A binder at this site faces two kinds of chemistry at once: a patch of strands and loops rich in methionine and aromatic side chains, and arginines scattered around it. It has to cover the greasy surface without stranding those charges. The target is a ChsH2 C-terminal OB-fold domain-containing protein from Pseudomonadota, possibly just one domain of it, and the binder is an antibody Fv. All structures and binding effects here are computed predictions, not measurements.

Target sequence: MGIAYQRCGTCNSTWYFRRSFCPRCGAGAPANVEAKGEGTIEAVTTVTRAPSPEWKAYAPYTMVLVAMPEGFRMMAHAEPGVAIGDKVTAEFVAFGERSIPKFKKT

Starting binder: VH: QVQLVQSGAEVKKPGSSVKVSCKASGGTIDDAVISWVRQAPGQGLEWMGGIHAGMFIINYAQKFQGRVTITADESTSTAYMELSSLRSEDTAVYYCARWDVEEPDIPFAYWGRGTLVTVSS VL: DIQMTQSPSTLSASVGDRVTITCRASEGINIKVAWYQQKPGKAPKLLIYKDSTLQSGVPSRFSGSRSGTEFTLTISSLQPDDFATYYCQQSRFSSYTFGGGTKVEIK

Predicted starting complex, target first:
Amino acid sequence: MGIAYQRCGTCNSTWYFRRSFCPRCGAGAPANVEAKGEGTIEAVTTVTRAPSPEWKAYAPYTMVLVAMPEGFRMMAHAEPGVAIGDKVTAEFVAFGERSIPKFKKT
Amino acid sequence: QVQLVQSGAEVKKPGSSVKVSCKASGGTIDDAVISWVRQAPGQGLEWMGGIHAGMFIINYAQKFQGRVTITADESTSTAYMELSSLRSEDTAVYYCARWDVEEPDIPFAYWGRGTLVTVSS
Amino acid sequence: DIQMTQSPSTLSASVGDRVTITCRASEGINIKVAWYQQKPGKAPKLLIYKDSTLQSGVPSRFSGSRSGTEFTLTISSLQPDDFATYYCQQSRFSSYTFGGGTKVEIK
């Protein structure tokens, strides 16, 4: 299982959330590409209390902004203890009924 | 351009709850954090919390922990803020605001027009 | 949480004056500050982000700067349209924190 992203065939911009047209230049038919799942922590914070009863089993959790070498950024969960500048690798974890990426230090 | 359309004004009694909606028009909410900011009459801006629906990330300001619940419905591109155990000091205009994950240095560029919630006996 | 102390709370000035509003952050490292304008009955409008970058459509008389933990919004020549309340905000660190606001009154 990997992180999928899109790349513009015209201007080479990259982005994570699927779109029909390049958000930078407007070109259609973006390529679907699998990322290596590596990145660098740009921001980090910890949520120490559950936001609701359904989330209680998942708190505390660490949330990060990750700069991906493929040229896009993504917000995600991470292992406790990551810091700005850390090199990290994604793994996929269950979060309710969905599978979401969670980053850990490389 | 993304527009944030909020639900209408509400009058509530102390001890009740209010739920305000914020619909993203011209875009989606799964690529952004929708935050809630309130402003009591004559007072400053106060961040309450935010949600990134696409990654299941919710964060609340400490002051509102236990009373605020922020949710989202990705299929309708709508975020919700519910505040419980209302008191008269919760009378305020409640704004939603959008932060784009792909543009992390540009904070709240898009705001809803606000929803007045009045708490009175 | 990072605290943002904004001053002054109220400022009276004439059209054409240079107006300066400051915010001081309780911690300075790895934060970025935004500035918002708010007119009565309206939502805040983003003016400046990343301390000094002007948002699209904002007049060039607005500028921002930082020195250590002190952040400054300057209006080089106050115009009638600039009568408003201004807020600083630390933009994304551990929490989003607004300054207390500065009401600019044209005299």

Numbering is sequential along each chain. Binder residues carry HC (heavy chain) or LC (light chain), and residues without a prefix belong to the target. At the start, HC CDR-H2 lies across Met75, Ala76 and His77, CDR-H1 meets Phe17 and Arg19, and CDR-H3 reaches Leu65 and Arg73. Each round mutates the working design, the best so far, and is compared with it.

Round 1 tries HC Ala53Val/Gly54Glu in CDR-H2, a predicted regression from the working design. HC Ala53 has no steady contact, and valine only grazes Arg98. Where glycine brushes Phe17, the glutamate rests against Tyr16 and Phe17, hydrogen bonds to Tyr16 and gains a backbone hydrogen bond to Arg98. However, HC Phe56 loses Ile100 and HC Val101 loses Met74. The added bulk may unsettle the loop, though neither mutation can be singled out.

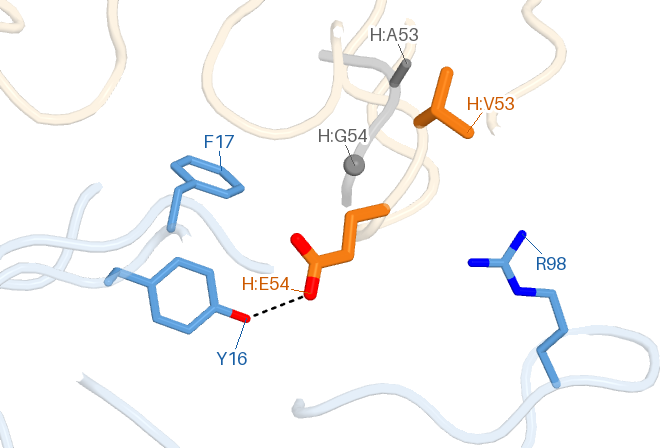
HC Gly54Glu and Ala53Val near Tyr16, Phe17 and Arg98, with old side chains in gray, new ones in orange and target residues in blue. Throughout, dashed lines are the polar contacts of just the one model drawn; a bond that most other predictions lack is treated as absent in the text.

Introduced in round 2, HC Phe56Met gives a predicted affinity that is essentially conserved. Methionine takes over the CDR-H2 ring's contacts with Trp55, Phe95, Arg98 and Ile100, and the backbone hydrogen bond to His77 persists. A flexible nonpolar chain seems to serve here about as well as an aromatic one. With no clear gain, the working design keeps phenylalanine.

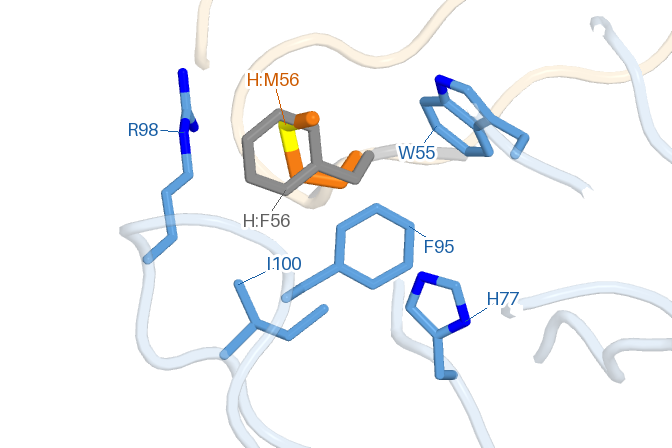
HC Phe56Met among Trp55, His77, Phe95, Arg98 and Ile100.

With HC Ile58Phe/Glu102Ile in round 3, the modeled binder appears to hold the target less tightly. In CDR-H2, phenylalanine keeps Pro51 and the backbone hydrogen bond to Tyr61 but gives up Trp55. In CDR-H3, isoleucine finds Pro23, where glutamate only skims the surface around Trp15 and Tyr16. HC Val101 also leaves Met74 and Met75, and HC Arg98 comes close to the like-charged Arg19. Both lost packing and repulsion could contribute.

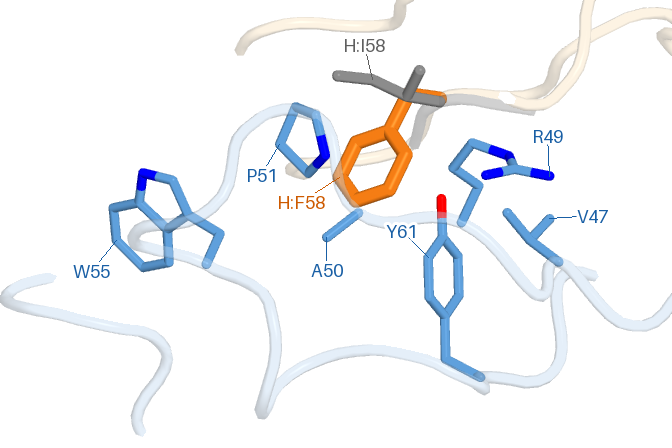
HC Ile58Phe with Val47, Arg49, Ala50, Pro51, Trp55 and Tyr61.

In round 4, the predicted outcome of HC Asp31Glu/LC Phe93Tyr for target engagement is a loss. The longer CDR-H1 acid still touches Phe17 but no longer forms a salt bridge with Arg19. In CDR-L3, tyrosine settles against Ala43 and Leu65, whereas phenylalanine merely brushes Thr45. The broken ion pair is a plausible cost, since charge helps most when well placed, but the two mutations are not separated.

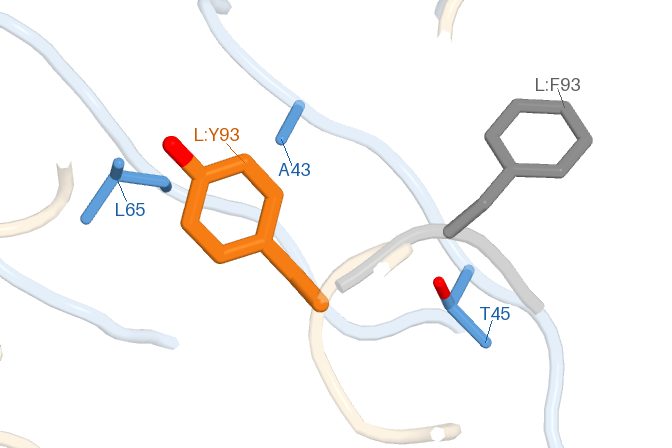
LC Phe93Tyr near Ala43, Thr45 and Leu65, with the old binder laid onto the new pose.

Round 5 brings HC Val101Phe, a computed step back from the working design. This CDR-H3 valine sits against Met74 and Met75. The ring keeps both and adds Phe17, but HC Val33 loses its own contact with Met75. The larger side chain may crowd a surface that several binder residues share.

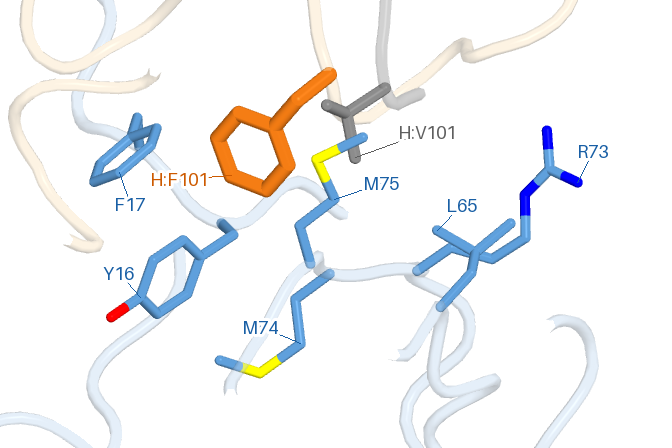
HC Val101Phe with Tyr16, Phe17, Leu65, Arg73, Met74 and Met75.

Introduced in round 6, HC His52Met/LC Phe93Met compromises the predicted affinity. HC Met52, in CDR-H2, touches Phe17 and Met75 just as histidine does. LC Met93 goes from the ring's glancing contact to a broad one with Ala43, Val44, Met63, Val64, Leu65 and Met75. HC Asp100 also gains a salt bridge with Arg19, while HC Val101 trades Met74 for Phe17. These contacts look mostly favorable and do not explain the result.

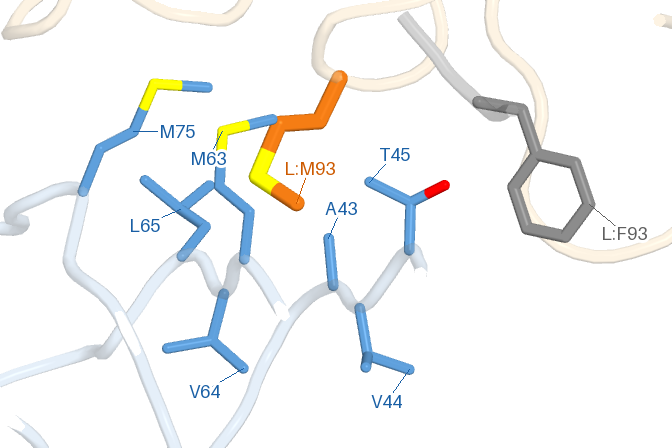
LC Phe93Met against Ala43 to Thr45, Met63 to Leu65 and Met75, with the old binder laid onto the new pose.

With HC His52Phe/Ile57Met in round 7, the modeled binder appears to grip the target more tightly. HC Phe52 puts a fully nonpolar ring against Phe17 and Met75, which plausibly suits them better than a polar imidazole. HC Met57 keeps isoleucine's contacts with Met63, Met75, Ala76 and His77 and extends to Tyr61. HC Glu102 gains a hydrogen bond to the Phe17 backbone, while HC Phe56 loses its bond to His77. The credit belongs to the pair, and both mutations enter the working design.

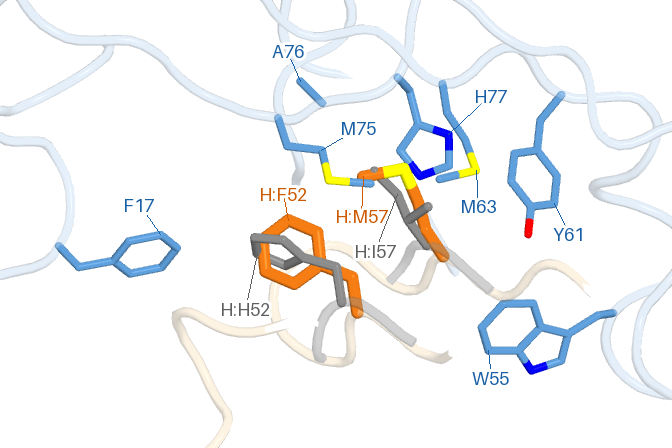
HC Ile57Met and His52Phe with Phe17, Trp55, Tyr61, Met63, Met75, Ala76 and His77.

The outcome of HC Phe52Asn in round 8 is a predicted loss of engagement. Asparagine still reaches Met75 but lets go of Phe17. Elsewhere, HC Met57 loses Tyr61, and HC Asp105 loses a salt bridge with Arg73. As a lone mutation, this suggests that a nonpolar ring spans Phe17 and Met75 better than a short amide can.

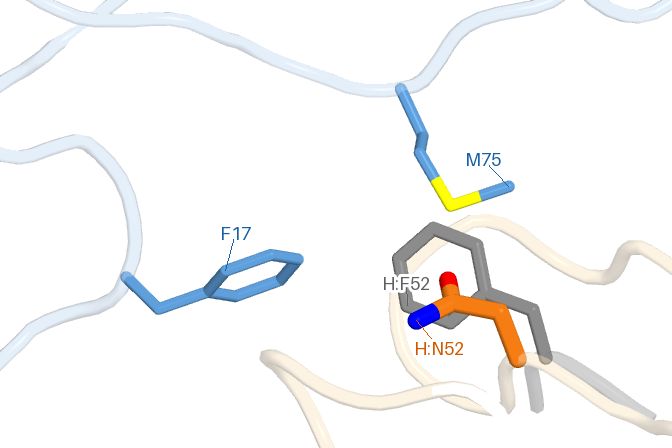
HC Phe52Asn beside Phe17 and Met75.

Round 9 tests HC Gly54Ser, a predicted improvement on the working design. Glycine has no steady contact at this stage, while serine brings a backbone hydrogen bond to Arg98. HC Tyr60 loses its bond to the Pro51 backbone. Glutamate made the same Arg98 bond in round 1, so that bond is no guarantee of a gain. Serine may restrain the loop without adding much bulk or any charge. It is carried forward.

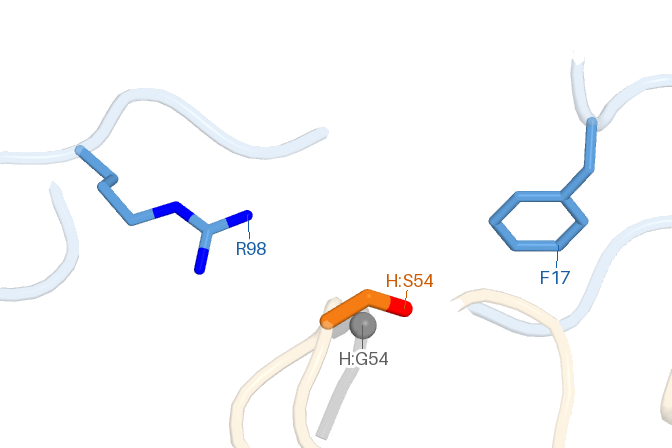
HC Gly54Ser near Phe17 and Arg98.

Introduced in round 10, HC Val33Thr/Pro104Ile lowers the expected affinity. Threonine is close to valine in shape but swaps a methyl for a hydroxyl, and this CDR-H1 position loses Met75. Isoleucine keeps proline's contacts with Leu65 and Arg73, though without the ring that constrains CDR-H3. Either the added polarity or a looser loop could be responsible.

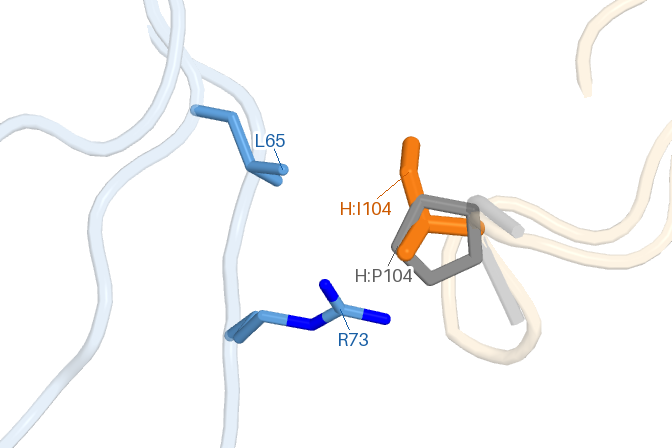
HC Pro104Ile against Leu65 and Arg73.

With HC Val101Ile in round 11, binding appears weaker in the model. Isoleucine touches Phe17 and Met75, as valine now does. Around it, HC Trp99 loses Met75, and the salt bridges from HC Glu102 to Arg19 and from HC Asp105 to Arg73 disappear. Together with round 5, this suggests that even slight extra bulk here displaces neighbors.

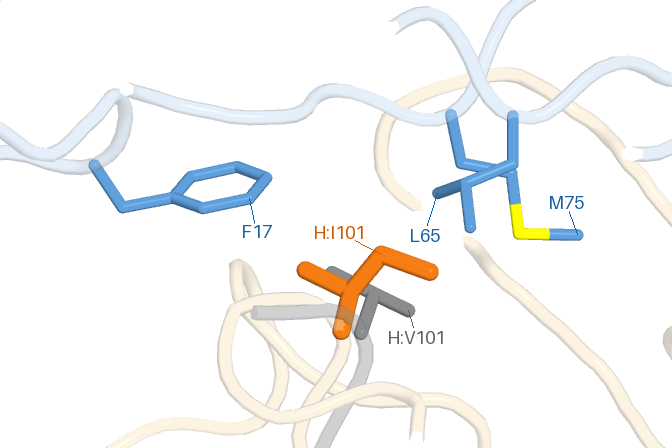
HC Val101Ile with Phe17, Leu65 and Met75.

For HC Phe56Asn/Asp105Gln in round 12, the computed outcome is a large loss. Asparagine retains Trp55 and Phe95 but not Arg98 or Ile100, and it places a polar amide in largely greasy surroundings. In CDR-H3, neutral glutamine gives up the Arg73 salt bridge and finds no steady partner. Nonpolar cover and an ion pair vanish together, so their shares of the cost are unknown.

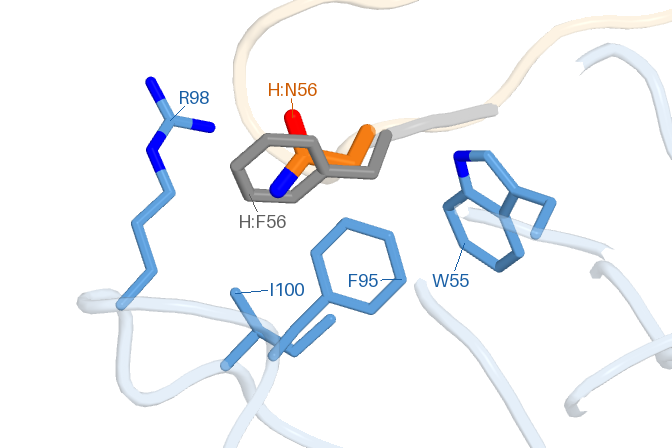
HC Phe56Asn with Trp55, Phe95, Arg98 and Ile100.

Round 13 combines HC Met55Ala/Met57Ile, a predicted regression. In CDR-H2, alanine preserves the backbone hydrogen bond to His77 but cannot reach Tyr16 and Pro101 as methionine does. Returning HC position 57 to isoleucine gives up Tyr61, and the HC Asp105 bridge to Arg73 also goes. Both side chains are shorter, which probably leaves less nonpolar surface buried.

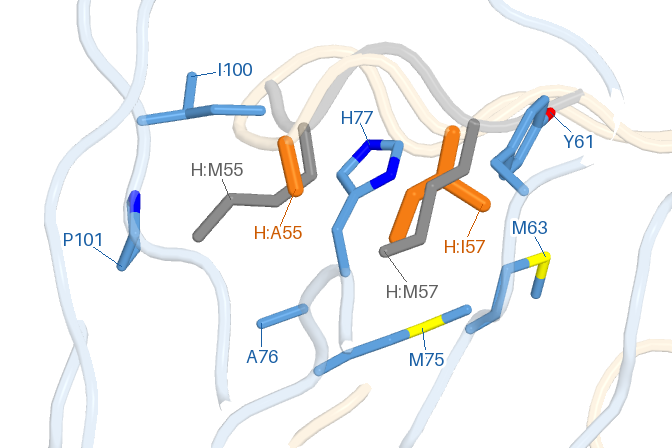
HC Met57Ile and Met55Ala with Tyr61, Met63, Met75, Ala76, His77, Ile100 and Pro101.

Introduced in round 14, HC Met55Phe/Glu102Phe improves the predicted affinity. HC Phe55 keeps Tyr16, Pro101 and the His77 backbone bond, and adds Phe17, Met75 and Ile100. HC Phe102 lies against Trp15, Pro23 and Arg24, giving up glutamate's Arg19 salt bridge and its hydrogen bonds to the Tyr16 and Phe17 backbone. Arg19 gains new partners in HC Thr28 and HC Asp30, while the bridge from HC Asp105 to Arg73 is lost. Broader aromatic packing seems to outweigh the polar losses, although neither ring is tested alone here. Both join the working design.

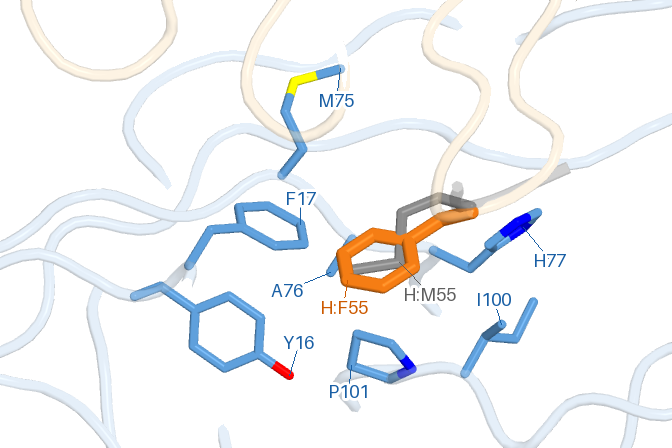
HC Met55Phe among Tyr16, Phe17, Met75, Ala76, His77, Ile100 and Pro101.

With HC Phe55Ala/Met57Leu in round 15, the modeled binder appears to bind far less tightly. Alanine sheds all of the ring's packing and retains only the backbone bond to His77. Leucine covers the same stretch as methionine and also touches Tyr61, which methionine has by now left. HC Thr28 and HC Asp30 release Arg19. The contacts point toward the missing ring, but this pair cannot establish that.

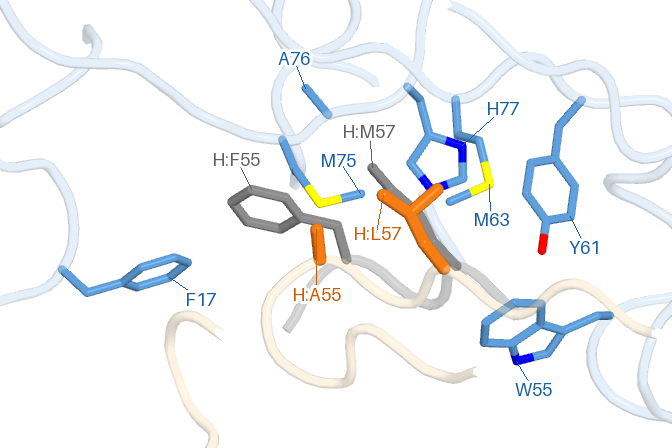
HC Met57Leu and Phe55Ala with Phe17, Trp55, Tyr61, Met63, Met75, Ala76 and His77.

In round 16, the predicted outcome of HC Phe56Ile/Trp99Gln is essentially no change. Isoleucine keeps Phe95 and Arg98 and recovers Trp55 and the His77 backbone bond. In CDR-H3, glutamine loses tryptophan's contact with Met75, which HC Val33 picks up, and HC Thr28 and HC Asp30 again release Arg19. Both positions may be tolerant, or a gain may offset a loss. The working design stays as it is.

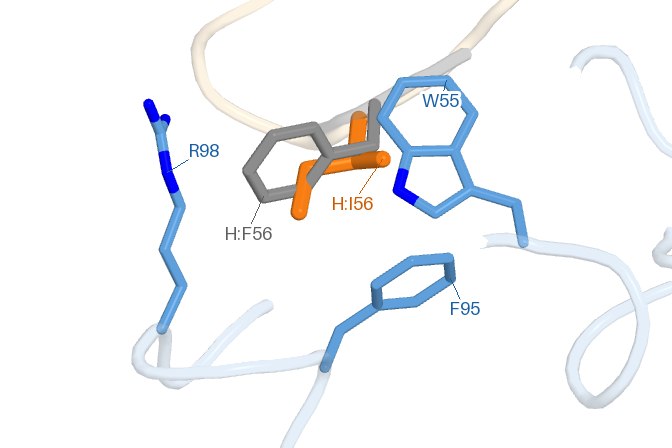
HC Phe56Ile with Trp55, Phe95 and Arg98.

Round 17 makes HC Phe55Ala alone, a large predicted regression from the working design. The His77 backbone bond survives, but packing with Tyr16, Phe17, Met75, Ile100 and Pro101 is gone. So are the bond from HC Ser54 to Arg98 and those from HC Thr28 and HC Asp30 to Arg19. The ring likely both fills this hydrophobic patch and steadies nearby loops. Its removal is enough to account for a drop like that of round 15.

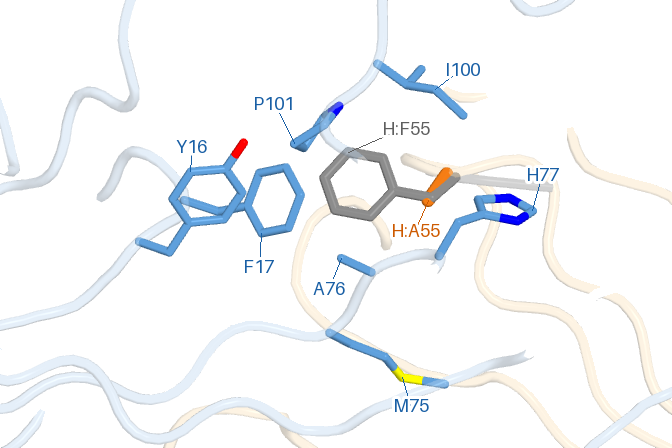
HC Phe55Ala with Tyr16, Phe17, Met75, Ala76, His77, Ile100 and Pro101.

The best design overall is the one from round 14, carrying HC His52Phe/Gly54Ser/Met55Phe/Ile57Met/Glu102Phe and an unchanged LC. It is predicted to bind far better than the start, and its interface is modeled with confidence.

Final binder: VH: QVQLVQSGAEVKKPGSSVKVSCKASGGTIDDAVISWVRQAPGQGLEWMGGIFASFFMINYAQKFQGRVTITADESTSTAYMELSSLRSEDTAVYYCARWDVFEPDIPFAYWGRGTLVTVSS VL: DIQMTQSPSTLSASVGDRVTITCRASEGINIKVAWYQQKPGKAPKLLIYKDSTLQSGVPSRFSGSRSGTEFTLTISSLQPDDFATYYCQQSRFSSYTFGGGTKVEIK

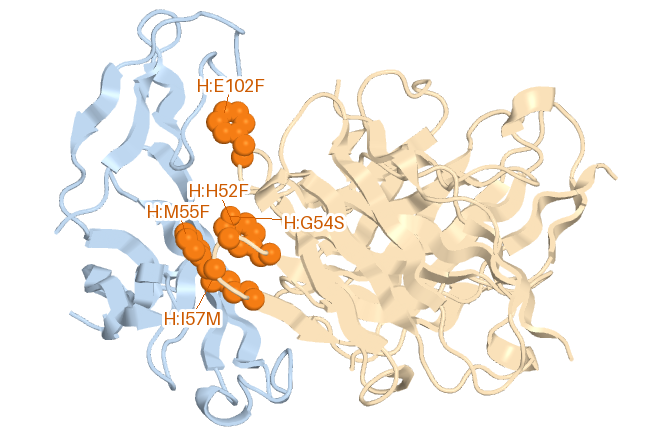
The whole final complex, with the target in pale blue, the binder in pale orange and side chains that differ from the start as orange spheres.

For this target, the predictions favor nonpolar cover over Phe17, Met75 and their neighbors, supplied mainly by CDR-H2. The clearest preference is for a large hydrophobic side chain at HC 55, where phenylalanine far outperforms alanine. They also favor phenylalanine at HC 52, a small serine at HC 54, and valine rather than anything bulkier at HC 101. Methionine at HC 57 and phenylalanine at HC 102 fit well, though each is supported only as part of a pair. HC 56 accepts several nonpolar side chains.

Around this core, the favored design keeps backbone hydrogen bonds to Tyr61, His77 and Arg98. It meets the arginines with acids: HC Asp30 and HC Asp31 at Arg19, HC Glu103 at Arg24 and HC Glu74 at Arg98. The predictions argue against trimming the hydrophobic core, putting short polar side chains into it, or crowding Met75, and they give no reason to prefer a mutation simply because it touches more of the target.